# Side-chain swaps in a minibinder against a Leptolyngbya DUF4351 protein

The starting design is a 93-residue helical minibinder that lays its third and fourth helices against a DUF4351 domain-containing protein from Leptolyngbya sp. NIES-2104. Every structure and outcome here is computed, and none has been confirmed by experiment.

Target sequence: MLGLDFNQEPRAIREAKEEGREEGREVEAIAFVTRLLDRRLGQELSESLRSRLSTLPLPLLEDLGEALLDFTTVSDLEQWLAEHS

Starting design: SRLRDLLRYIRELQRFFANRKTIDAIIAQSRFLKRLADEHADSEAGRVFRQFFFLIELADDFSPGERDVFIRIGEKLLRRAHRLLEREIRASQ

The binder covers a hydrophobic patch formed by the target's Phe32, Leu36 and Leu69. Around it, salt bridges reach the target's basic Arg35 and Arg39 and its acidic Glu62, Asp63 and Asp70. Each round changes the parent sequence, meaning the best design so far. Swaps always name binder residues.

## Round 1: I73S + R80N

The binder's Ile73 rests on the target's Phe32 and Gly65, and its Arg80 pairs with target Asp70. Does I73S + R80N weaken binding?

Result: Yes, weaker binding is predicted. No reliable pose emerges. Giving up both a hydrophobic contact and a salt bridge may be too costly.

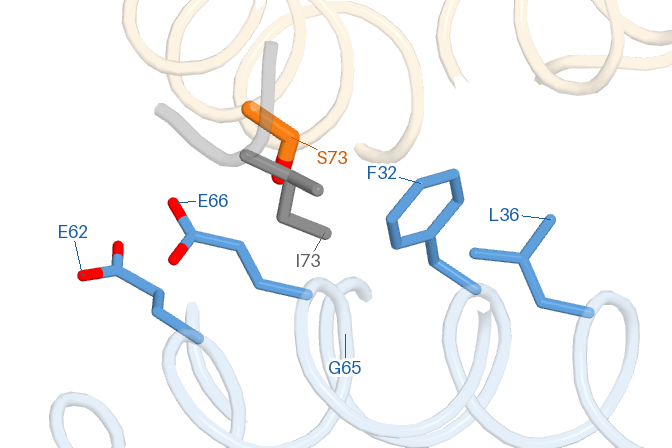
I73S near target Phe32, Leu36 and Gly65, with the old side chain gray, the new one orange and target residues blue. Dashes in these pictures mark polar contacts in a single prediction; some don't hold up in repeat predictions, and the text doesn't count them.

## Round 2: V69A + R72Y

The binder's Val69 touches target Ala29 and Phe32, while its Arg72 pairs with target Glu62. Should we worry about V69A + R72Y?

Result: Yes, binding is predicted to worsen, and the binder's placement becomes uncertain. Tyrosine cannot form arginine's salt bridge, which may matter alongside alanine's smaller surface.

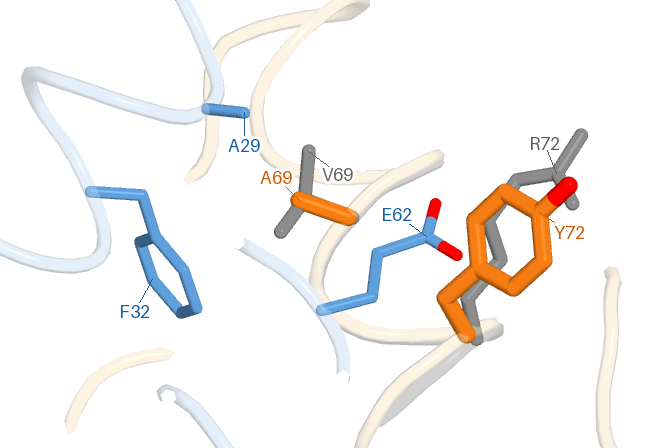
V69A + R72Y, laid onto the earlier pose, near target Ala29, Phe32 and Glu62.

## Round 3: L55W + G65V

The binder's Leu55 lies against target Phe32 and Leu36, and its Gly65 grazes target Glu28. Is L55W + G65V positive, negative or null for affinity?

Result: Negative, the prediction says, with no dependable pose. Both swaps add bulk, which may not fit.

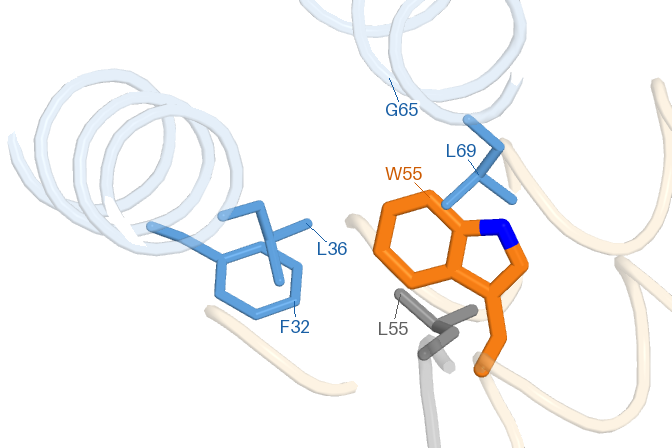
L55W near target Phe32, Leu36 and Leu69.

## Round 4: E66N + F70Y

The binder's Glu66 pairs with target Arg35 but sits near the like-charged Glu28. Both it and binder Phe70 touch target Phe32. Would E66N + F70Y make a weaker binder?

Result: No, just an equivalent one in the model, so the parent sequence stays. Asn66 meets target Arg25 and hydrogen-bonds to Glu28, while Tyr70 keeps the Phe32 contact. Relieved repulsion may offset the lost salt bridge.

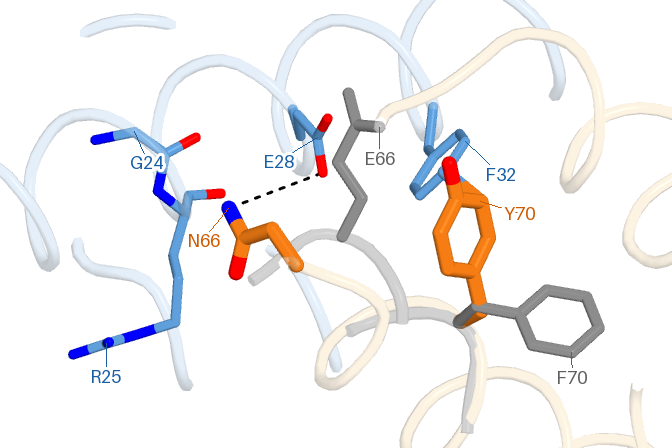
E66N + F70Y near target Arg25, Glu28 and Phe32, with the old binder laid onto the new pose.

## Round 5: G65N + F70Y

The binder's Gly65 skims target Glu28, and its Phe70 leans on target Phe32. Could G65N + F70Y wreck binding?

Result: No, predicted binding is about unchanged. Asn65 reaches Glu28, but binder Ser63 loses its hydrogen bond there. Tyr70 again touches Phe32, suggesting either ring can serve.

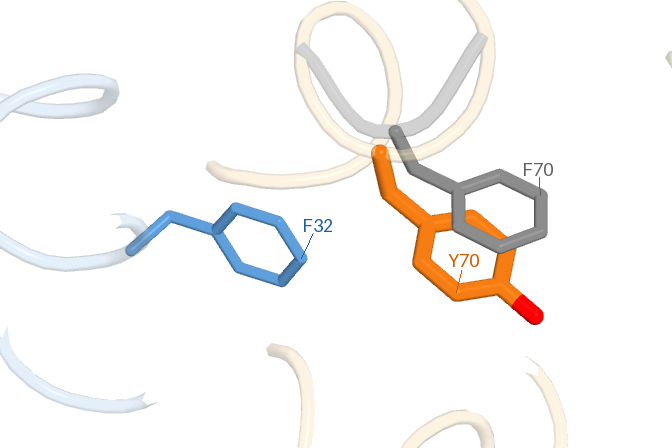
F70Y beside target Phe32.

## Round 6: V48Y + F54V

The binder's Val48 has no steady partner, while its Phe54 spans target Leu36, Arg39, Arg40 and Leu69. How does V48Y + F54V rate for affinity?

Result: Strongly positive in the prediction, and this becomes the parent sequence. Tyr48 brushes target Glu66, and Val54 touches only Leu69. Binder Leu55 shifts from Phe32 and Leu36 to Leu69, and the backbone of binder Leu58 hydrogen-bonds to Arg39. Helix 3 seems to reseat, though neither swap can claim the credit alone.

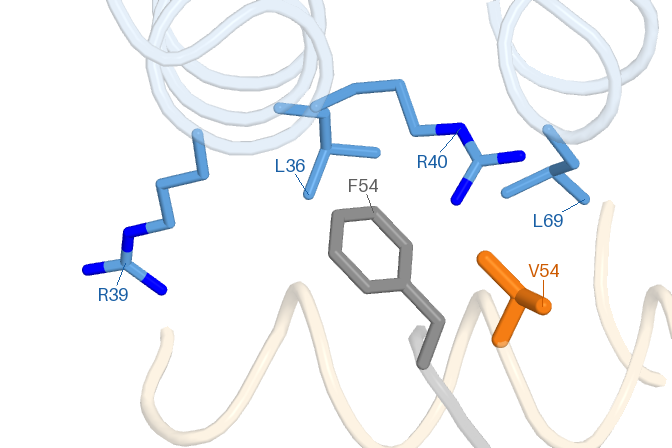
F54V near target Leu36, Arg39, Arg40 and Leu69.

## Round 7: E66F + R80N

The binder's Glu66 touches target Phe32 and pairs with Arg35, while its Arg80 now pairs with the target's Glu66. Is binding weaker with E66F + R80N?

Result: Yes, far weaker by prediction, with no trustworthy pose. Two salt bridges go at once, and the new ring may crowd the interface.

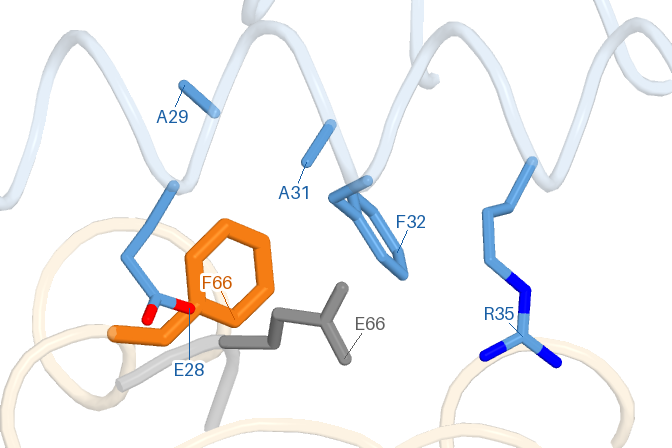
E66F near target Glu28, Phe32 and Arg35.

## Round 8: Q51R + K76R

The binder's Gln51 touches target Leu69 and hydrogen-bonds to Asp70. Its Lys76 pairs with target Asp63 and Glu66. Is Q51R + K76R cause for concern?

Result: No, it is expected to enhance binding, and both swaps are carried forward. Arg51 takes over the Asp70 salt bridge from binder Arg47, while Arg76 keeps both of lysine's partners. Arginine's broad charged tip plausibly suits this acidic stretch.

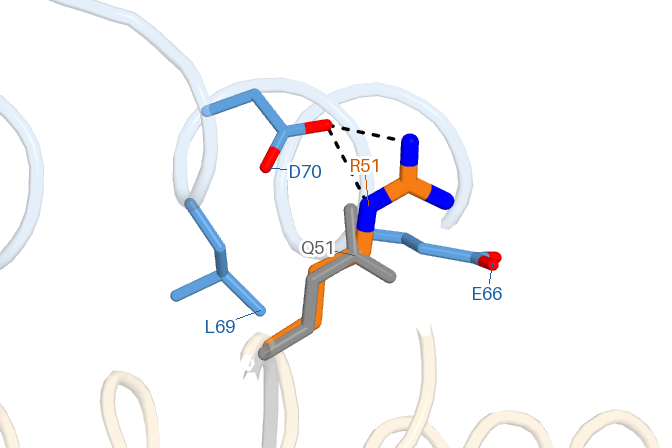
Q51R near target Glu66, Leu69 and Asp70.

## Round 9: V54I + R76E

The binder's Val54 sits on target Leu69, and its Arg76 bridges target Asp63 and Glu66. Positive, negative or null for V54I + R76E?

Result: Negative for predicted affinity. Ile54 adds a contact with target Arg40, but Glu76 loses both bridges and faces the target's Glu66. Charge repulsion is the likelier cause.

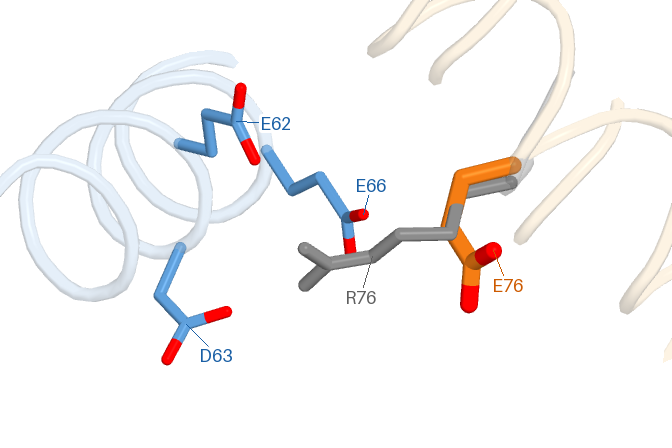
R76E near target Glu62, Asp63 and Glu66.

## Round 10: L55M + R72K

The binder's Leu55 touches target Leu69. Its Arg72 pairs with target Glu62, close to the like-charged Arg25. Does L55M + R72K loosen the complex?

Result: Yes, the model expects much weaker binding. Yet Met55 still touches Leu69 and Lys72 still pairs with Glu62, so the contacts do not explain the drop.

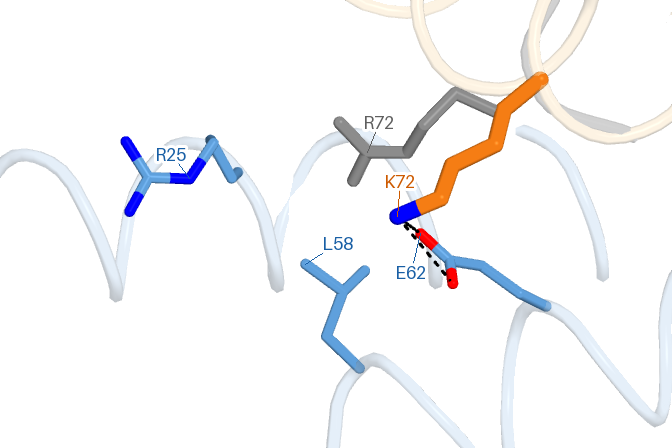
R72K near target Arg25, Leu58 and Glu62.

## Round 11: E66D + V69A

The binder's Glu66 pairs with target Arg35, its Val69 touches target Ala29, and both meet target Phe32. Might E66D + V69A do damage?

Result: Yes, predicted binding declines. Asp66 keeps the salt bridge, but Ala69 loses Ala29. Binder Ala59, Asp61 and Ser63 also lose contacts, so shortening both side chains may unsettle the neighboring loop.

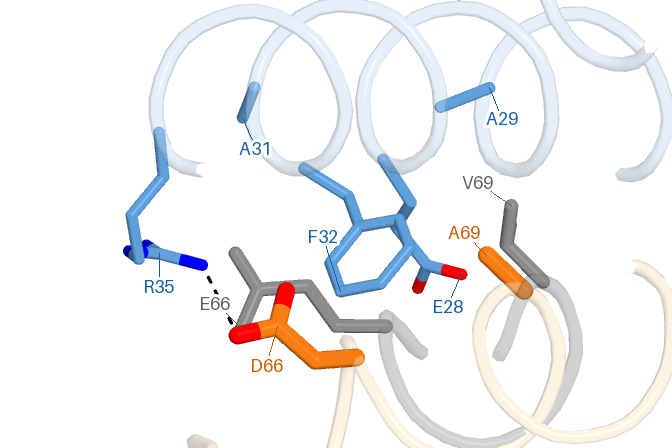
E66D + V69A near target Glu28, Ala29, Phe32 and Arg35.

## Round 12: L58V + R76K

The binder's Leu58 lies along target Arg39 and Arg40, with a backbone hydrogen bond to Arg39. Its Arg76 bridges target Asp63 and Glu66. How would you rate L58V + R76K?

Result: Strongly negative, as modelled. Val58 leaves both arginines for target Leu36, and Lys76 bridges only Asp63. Earlier parent sequences carried Lys76, which casts suspicion on the shorter valine without isolating it.

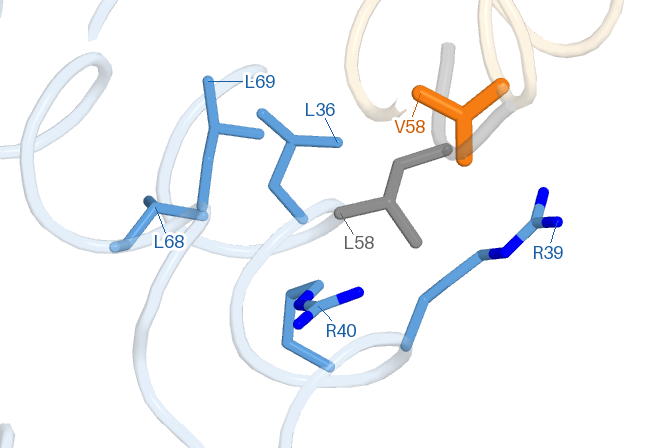
L58V near target Leu36, Arg39 and Arg40.

## Round 13: F62I + L77V

The binder's loop residue Phe62 now only grazes target Arg35, and its Leu77 rests on target Glu66. Will F62I + L77V give a weaker binder?

Result: No, a stronger one is predicted, and it becomes the parent sequence. Ile62 has no steady partner, and Val77 still touches target Glu66. Binder Tyr48 now hydrogen-bonds to that glutamate, perhaps because the smaller side chains let it settle closer.

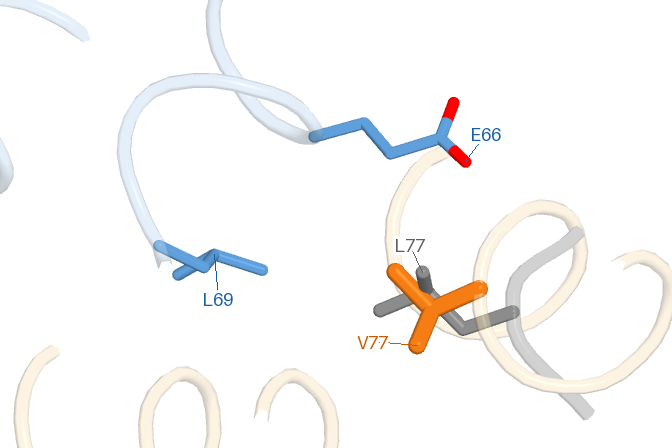
L77V near target Glu66 and Leu69.

## Round 14: G65R + V69A

The binder's Gly65 just reaches target Glu28, and its Val69 covers target Ala29 and Phe32. Should G65R + V69A worry us?

Result: No, it seems to leave predicted binding alone, and the parent sequence stays. Arg65 lies against Glu28, and Ala69 keeps both of valine's partners, so little appears to be lost.

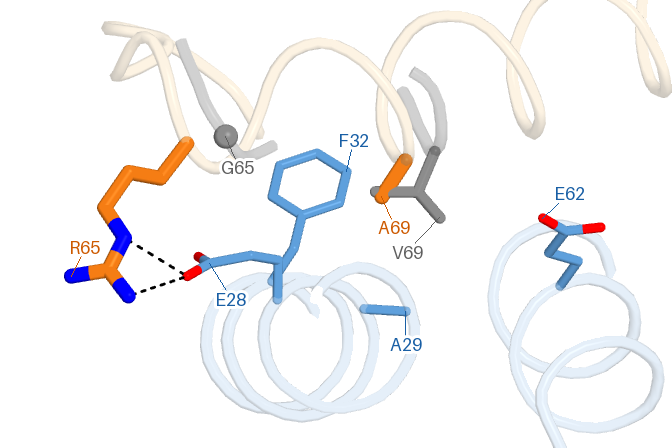
G65R + V69A near target Glu28, Ala29 and Phe32.

## Round 15: V69A + I73L

The binder's Val69 and Ile73 flank target Phe32, touching target Ala29 and Gly65 respectively. Is V69A + I73L positive, negative or null?

Result: Negative, according to the model. Ala69 trades Ala29 for Glu28, Leu73 extends to target Glu66, and binder Ala59 leaves Phe32. The altered shapes may fit less snugly around that ring.

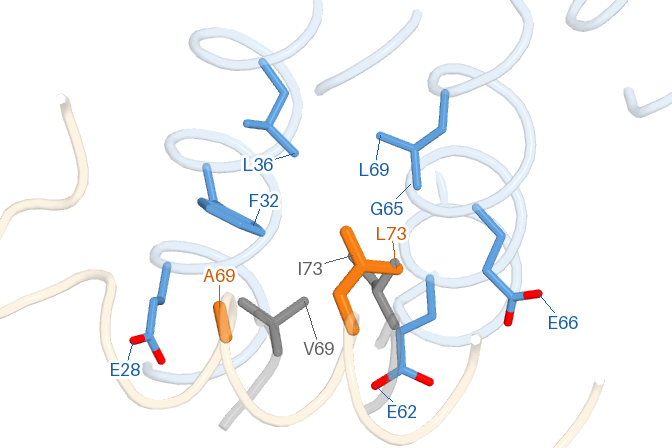
V69A + I73L near target Glu28, Phe32, Gly65 and Glu66.

## Round 16: E75R + R80K

The binder's Glu75 makes no lasting contact, while its Arg80 pairs with target Glu66. Does E75R + R80K weaken the interaction?

Result: No, predicted binding is equivalent, and neither swap is kept. Arg75 finds no partner and Lys80 only skims target Glu66, so this salt bridge may be dispensable here.

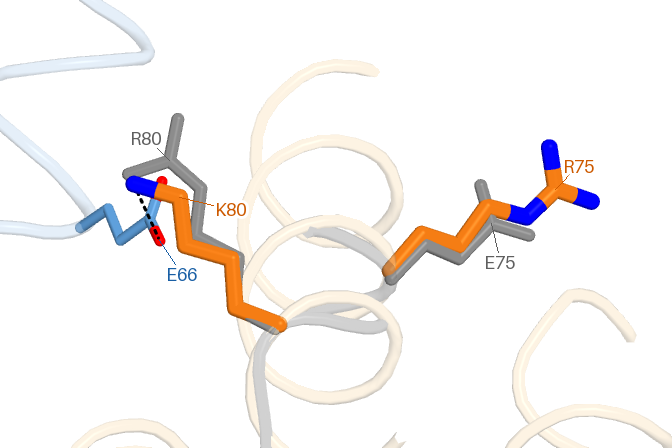
E75R + R80K, with target Glu66.

## Round 17: F32K + V69A

The binder's own Phe32, in helix 2, has no steady target contact. Its Val69 touches the target's Ala29 and Phe32. Is F32K + V69A a risk?

Result: Yes, binding is expected to suffer. Lys32 stays off the target, Ala69 keeps both partners, and binder Asp68 nears the like-charged target Glu28. Since round 14 tolerates Ala69, Lys32 may be disturbing the binder's own fold.

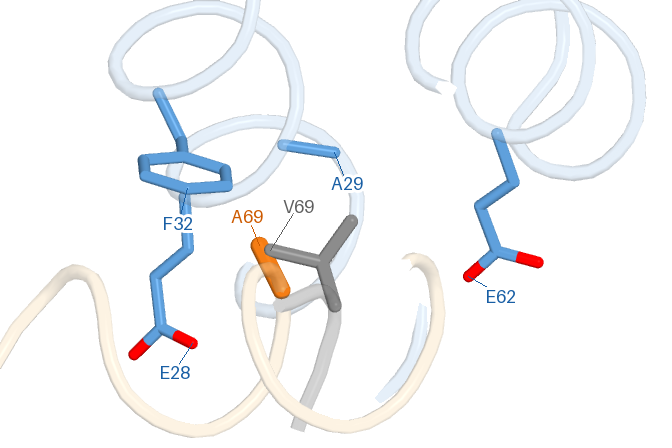
V69A near target Glu28, Ala29 and Phe32.

## Round 18: G65R + V77I

The binder's Gly65 brushes target Glu28, and its Val77 sits on target Glu66. What rating does G65R + V77I earn?

Result: Negative for computed affinity, although Arg65 gains a salt bridge with Glu28 and Ile77 still touches target Glu66. The contacts offer no clear cause, but rounds 13 and 14 hint that extra bulk at binder position 77 is unwelcome.

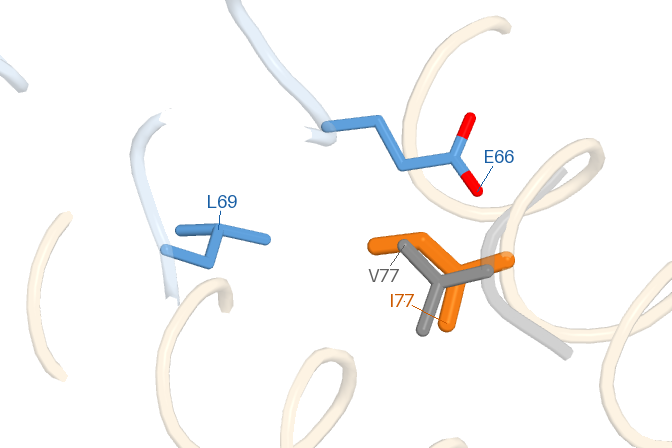
V77I near target Glu66 and Leu69.

## The final design

The best design overall comes from round 13 and carries V48Y + Q51R + F54V + F62I + K76R + L77V. It is predicted to bind far better than the start, with a confidently modelled interface.

Final sequence: SRLRDLLRYIRELQRFFANRKTIDAIIAQSRFLKRLADEHADSEAGRYFRRFFVLIELADDISPGERDVFIRIGERVLRRAHRLLEREIRASQ

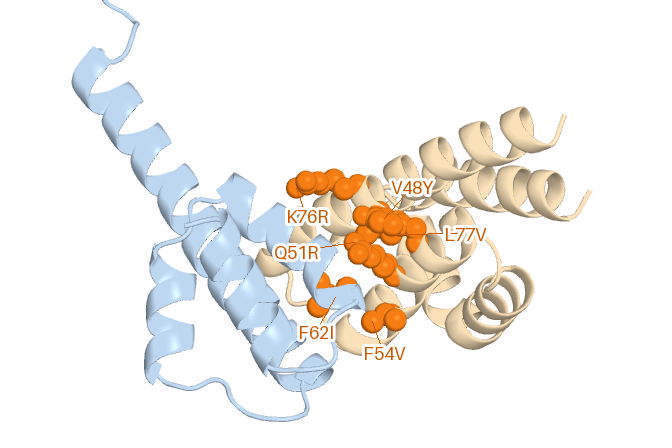
The whole final complex, with the target pale blue, the binder pale orange and the changed side chains as orange spheres.

## What this target wants

The predictions favor compact hydrophobic side chains over the central patch. Binder Val54 and Leu55 cover target Leu69, while binder Ala59, Val69 and Ile73 surround target Phe32, joined by an aromatic ring at binder position 70.

Along the target's acidic helix they favor arginines at binder positions 51, 72 and 76, facing Asp70, Glu62 and the Asp63 and Glu66 pair respectively. Binder Tyr48, Val77 and the more replaceable Arg80 also meet target Glu66. On the basic side, binder Leu58 lies along target Arg39 and Arg40, binder Asp61 pairs with Arg35 and Arg39, and binder Glu66 with Arg35.

Because every swap comes paired, the cautions are inferences. The predictions disfavor an acid at binder position 76, large rings at 55 or 66, shorter side chains at 58 or 73, lysine at 32, and replacing Arg72. Alanine at 69 never appears in an improved design.